A three-helix minibinder against a bacterial ferredoxin

Target, a bacterial ferredoxin or one domain of it: MEFYEICFSPTGGTKKAADILAEQLSEEIHPVDLTDGKTDFSGISLKEEDAALIAVPSYGGRVPETAVKRLSQIKGNGAKAILVCVYGNRAYEDTLAELEDTAKAAGFRITAAVAAVAEHSIARQFAAGRPDSQDQAQLTEFAGKIRKKLSSGDTAEPAIPGNRPYKKAEGAGMVPKPDRNCVKCGICAEKCPVQAIDKEDPRKTDSSKCISCMRCISVCPHSARKVNSVMLAAVNTMLKKACSKRKECELYL

Starting binder, 64 residues: YSEEEMIEIVEKEAEEMEKVDDEKEIKKLLKKMADIVFMDDDPEERAELEKQMEATMFSLFIPG

The site combines a largely nonpolar target helix, S229 to A242, with target loops bearing R90, K167 to V175, S207 and N228. Structures and effects on binding alike are computed, not measured. Each round alters the baseline, the best design so far. Changes are always in the binder, and residues numbered 90 or above are the target's.

Round 1. E11P/F38M replaces a helix 1 glutamate resting on target A233 and a helix 2 phenylalanine grazing N228 and M231. Predicted affinity decreases sharply, and no reliable complex emerges. Proline lacks the amide hydrogen a helix needs and may distort helix 1, although F38M could contribute.

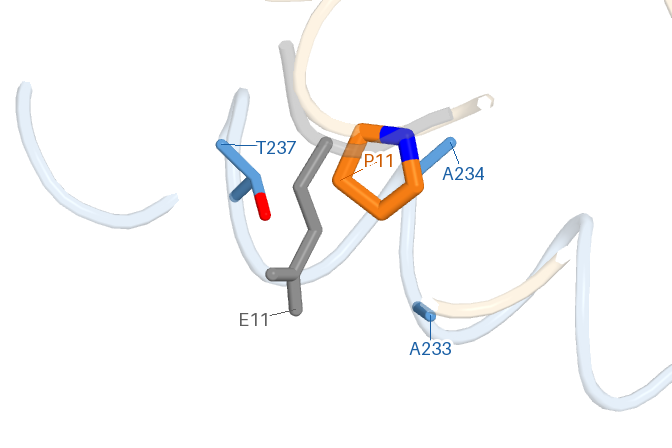
E11P near target A233, A234 and T237, with the old side chain gray, the new one orange and target residues blue. In every panel, a dashed line is a polar contact in that particular model; the text counts only contacts that most of the models share.

Round 2. M53F changes a helix 3 methionine that lies against target M231. Predicted affinity increases, and this becomes the baseline. The ring keeps M231 and adds A234, though binder F61 loses M238. A broad, rigid side chain probably covers this nonpolar patch better.

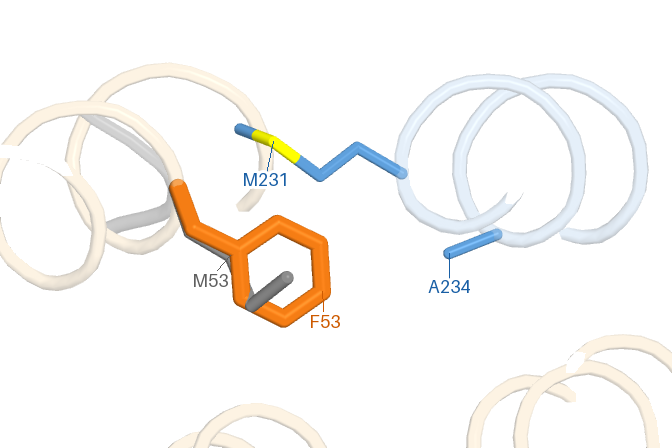
M53F beside target M231 and A234.

Round 3. In F38Q/E45R/E48L/L60I, the outgoing F38 touches target M231, E45 forms a salt bridge with K177, E48 hydrogen-bonds to S207, and L60 meets V235, M238 and L239. The result is a large decrease in predicted affinity. Q38 and R45 hold no lasting contact, L48 only brushes S207, and I60 gives up M238 while gaining a backbone hydrogen bond to R90. Several losses coincide, so none can be singled out.

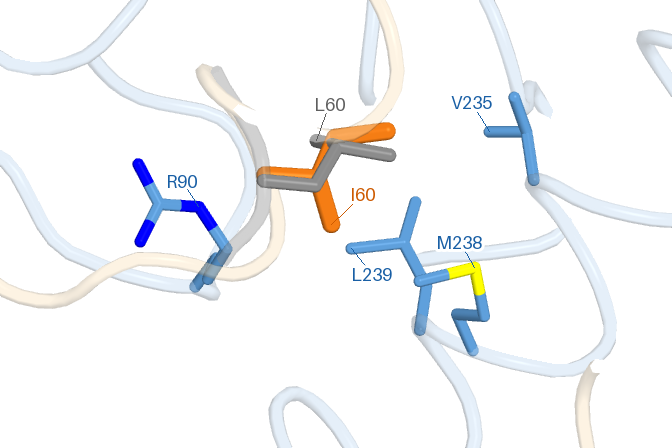
L60I with target R90, V235, M238 and L239.

Round 4. Q52R replaces a helix 3 glutamine that touches target G173 and V175 and hydrogen-bonds to the latter's backbone. Predicted affinity decreases. Arginine reaches the backbone of S207 and C210, the binder shifts, and its E48 loses the bond to S207. The longer side chain seems to win new partners at the expense of the existing fit.

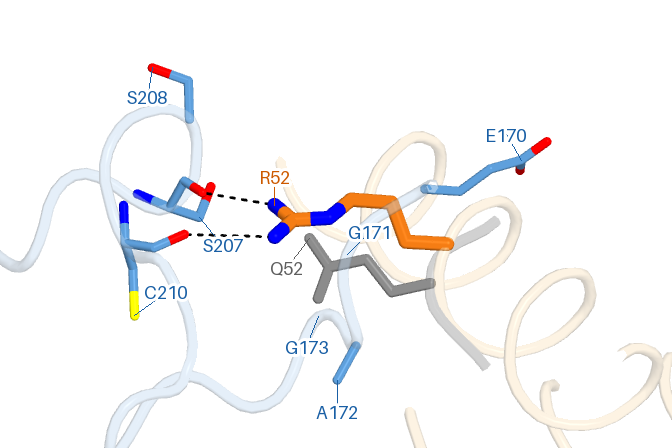
Q52R near target G173, S207 and C210, with the old binder laid onto the new pose.

Round 5. V37I/F58L alters a helix 2 valine on target V230 and a helix 3 phenylalanine on E170. With an increase in predicted affinity, both are carried forward. I37 spans V230 and M231, while L58 retains E170. Isoleucine's extra carbon plausibly improves packing, but the two changes are not tested separately.

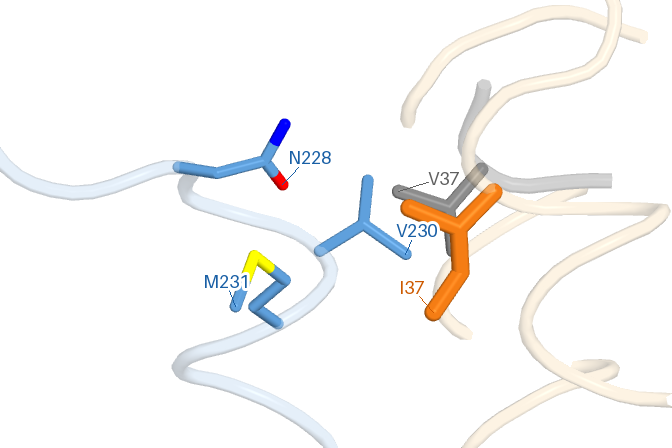
V37I beside target N228, V230 and M231.

Round 6. T56W exchanges a helix 3 threonine that touches target M174 and hydrogen-bonds to its backbone. Predicted affinity decreases. Tryptophan contacts A172, M174 and V235, but that hydrogen bond disappears, as does the one from binder E48 to S207. In this baseline, the added packing apparently fails to repay those losses.

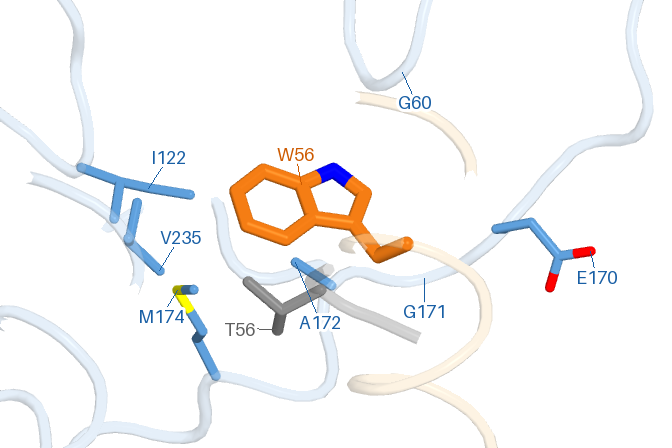
T56W among target A172, M174 and V235.

Round 7. A14W/F53D changes a helix 1 alanine against target T237 and the phenylalanine covering M231 and A234. A steep decrease in predicted affinity follows, with no dependable placement of the binder. Burying aspartate on a nonpolar patch should be costly, and tryptophan may crowd the target helix. Either could be responsible.

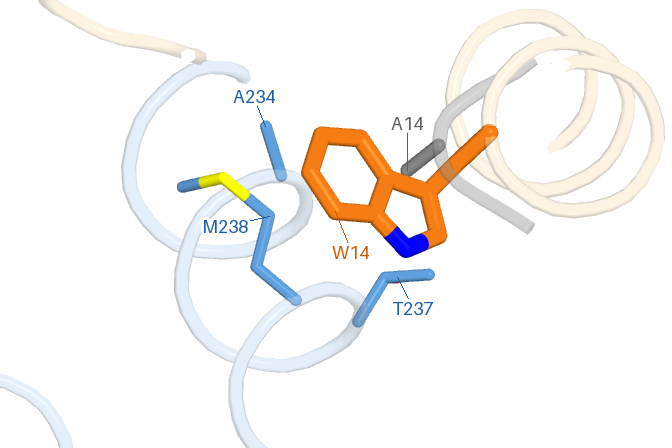
A14W near target A234, T237 and M238.

Round 8. M17D replaces a helix 1 methionine in contact with target M238. Predicted affinity decreases greatly. Aspartate makes no stable target contact, probably because a short, charged side chain cannot reproduce the nonpolar packing between two methionines.

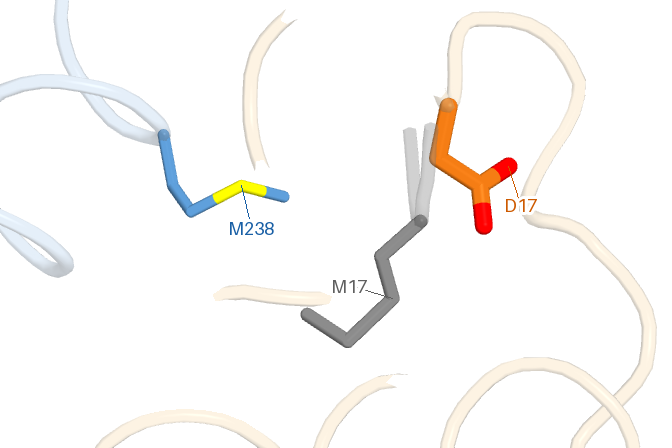
M17D beside target M238.

Round 9. M6R/M57Y swaps two methionines, one on target V230 and the other on A234, V235 and M238. Predicted affinity increases, giving a new baseline. R6 still rests on V230, presumably through its aliphatic stem, and Y57 keeps only M238. Elsewhere in the binder, F53 gains M238, F61 gains L239 and the I62 backbone bonds to K167. The benefit may lie in this repacking, though neither change can claim it alone.

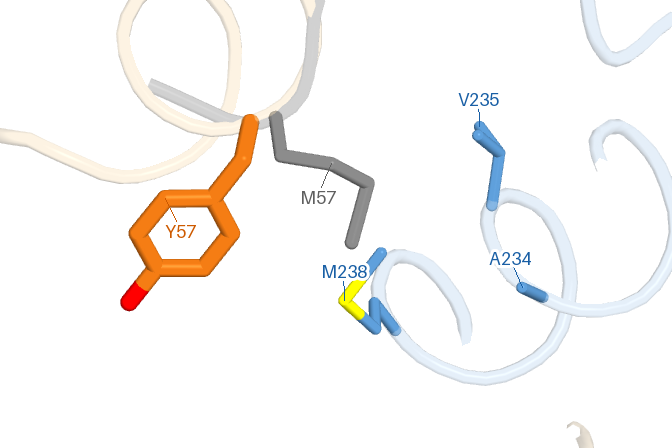
M57Y with target A234, V235 and M238.

Round 10. E18G/E48R/T56W/L60T involves four positions. E18 skims target T237, M238 and K241, while E48 hydrogen-bonds to S207 and T56 to the M174 backbone. L60 touches L239 and bonds to R90 through its backbone. Predicted affinity increases, and all four join the baseline. G18 has no persistent contact and R48 hardly reaches S207. W56 lies across G171, A172, V235 and M238, T60 keeps the R90 bond and packs against that residue, and binder M33 gains M238. Since T56W was unfavorable alone in round 6, its value may depend on neighbors such as Y57 or the smaller T60, or the other changes may supply the gain.

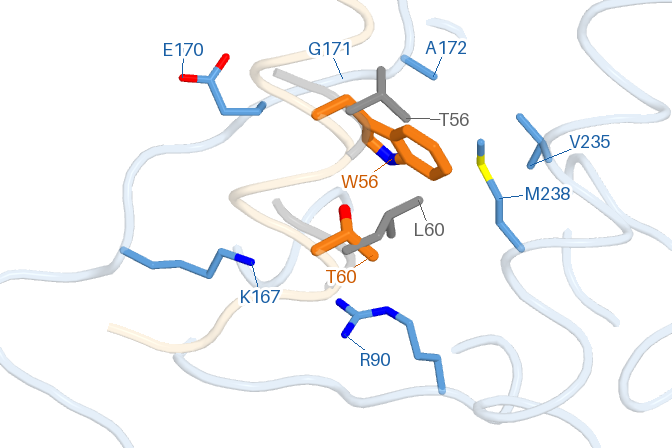
T56W and L60T near target R90, G171, A172, V235 and M238, with the old binder laid onto the new pose.

Round 11. In E3Y/A14M/A55L/Y57E, the original E3 hydrogen-bonds to target S229, A14 meets T237 and M238, A55 meets E170, and Y57 meets M238. Predicted affinity decreases steeply, leaving no trustworthy pose. Charge beside M238, bulk in place of two alanines and a lost hydrogen bond are all possible causes.

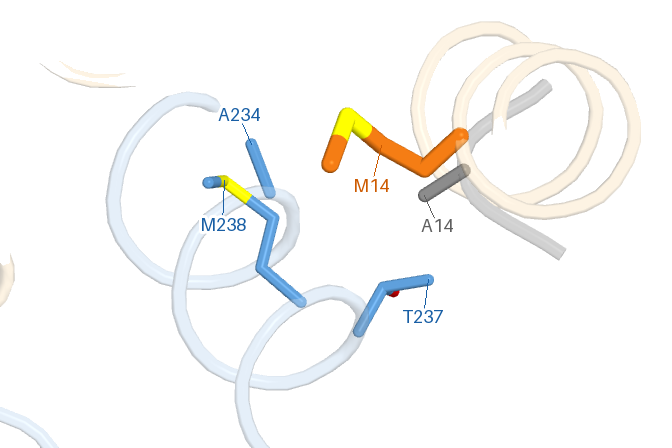
A14M near target A234, T237 and M238.

Round 12. K27R changes a helix 2 lysine with no sustained target contact. Predicted affinity is about the same, and the baseline stands. Arginine keeps the charge and likewise finds no partner. Binder R48 gains a hydrogen bond to S207, without evident benefit.

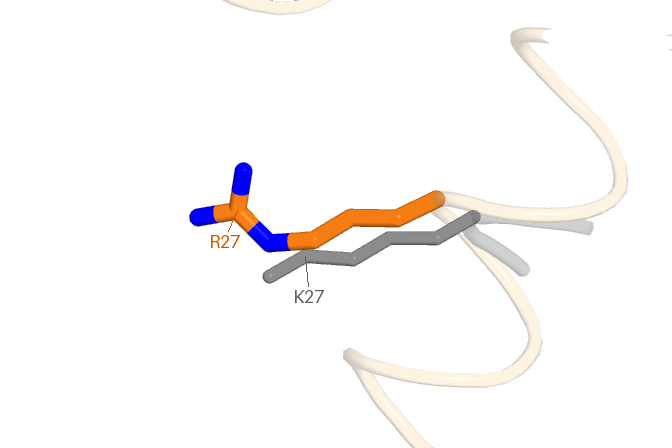
K27R, with no target residue close enough to draw.

Round 13. E50M/G64Q alters a helix 3 glutamate and the terminal glycine, neither regularly touching the target. Predicted affinity holds steady, so neither change is kept. Both new residues also stay clear of the target, which probably explains the indifference.

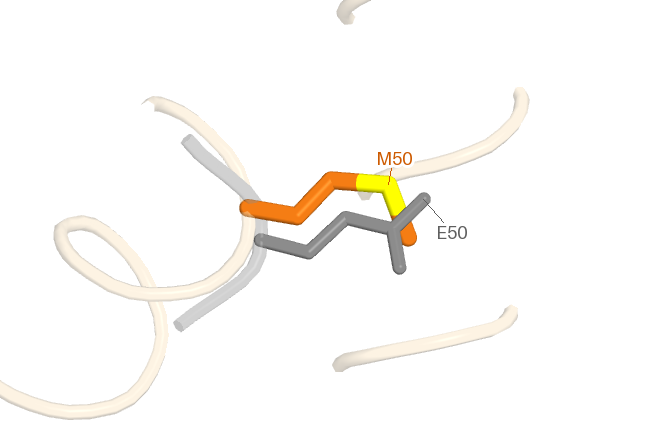
E50M, with no target residue near enough to show.

Round 14. A14F/Q52T replaces the alanine on target T237 and M238 and the glutamine that now touches A172 and bonds to the G171 backbone. Here predicted affinity decreases. F14 adds A234, but T52 only grazes the loop, and binder M33 and F38 lose M238 and M231. The ring may pry the helices apart, while threonine seems too short to preserve the hydrogen bond.

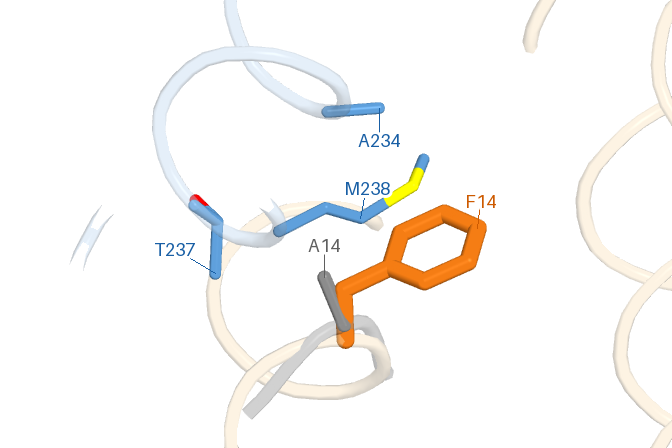
A14F beside target A234, T237 and M238.

Round 15. E54Q removes the charge from a helix 3 residue with no consistent target contact. Predicted affinity is essentially unchanged, and the baseline remains. Glutamine makes no contact either, suggesting that this charge matters little.

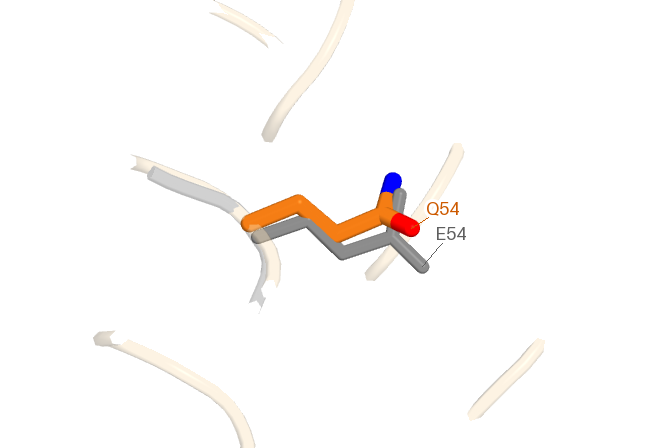
E54Q, with no target residue within drawing range.

The best design comes from round 10 and carries M6R/E18G/V37I/E48R/M53F/T56W/M57Y/F58L/L60T. Its interface is modelled with confidence, and its predicted affinity is far above that of the start.

Final binder: YSEEERIEIVEKEAEEMGKVDDEKEIKKLLKKMADIIFMDDDPEERARLEKQFEAWYLSTFIPG

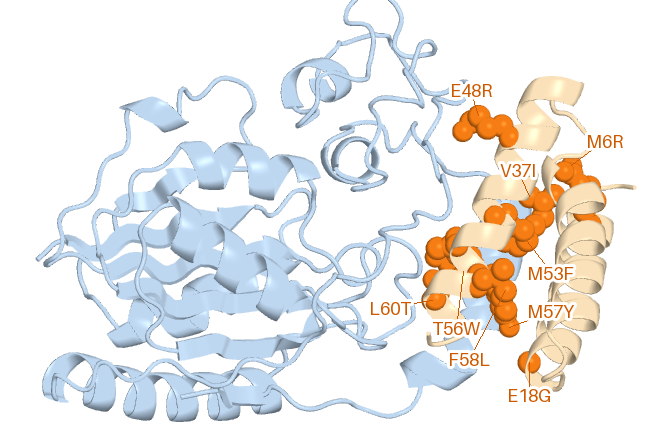
The final complex, with the target pale blue, the binder pale orange and side chains that differ from the start as orange spheres.

The predictions favor nonpolar coverage of the target helix. Binder I7, V10 and I37 cover V230, while I37, F38 and F53 cover M231. Around M238 gather M17, M33 and the aromatics F53, W56, Y57 and F61. Single changes support phenylalanine at 53 and methionine over aspartate at 17, whereas W56 appears to depend on its surroundings. The margins favor hydrogen bonding: binder E3 to target S229, Q52 to G171, S59 to K167 and K168, and the T60 backbone to R90.

The predictions disfavor aspartate at 17 and arginine at 52. Less certainly, because the evidence comes from combined changes, they argue against acids at 53 or 57, proline at 11 and bulky residues at 14. The changes tried at 27, 50, 54 and 64, off the interface, make little predicted difference.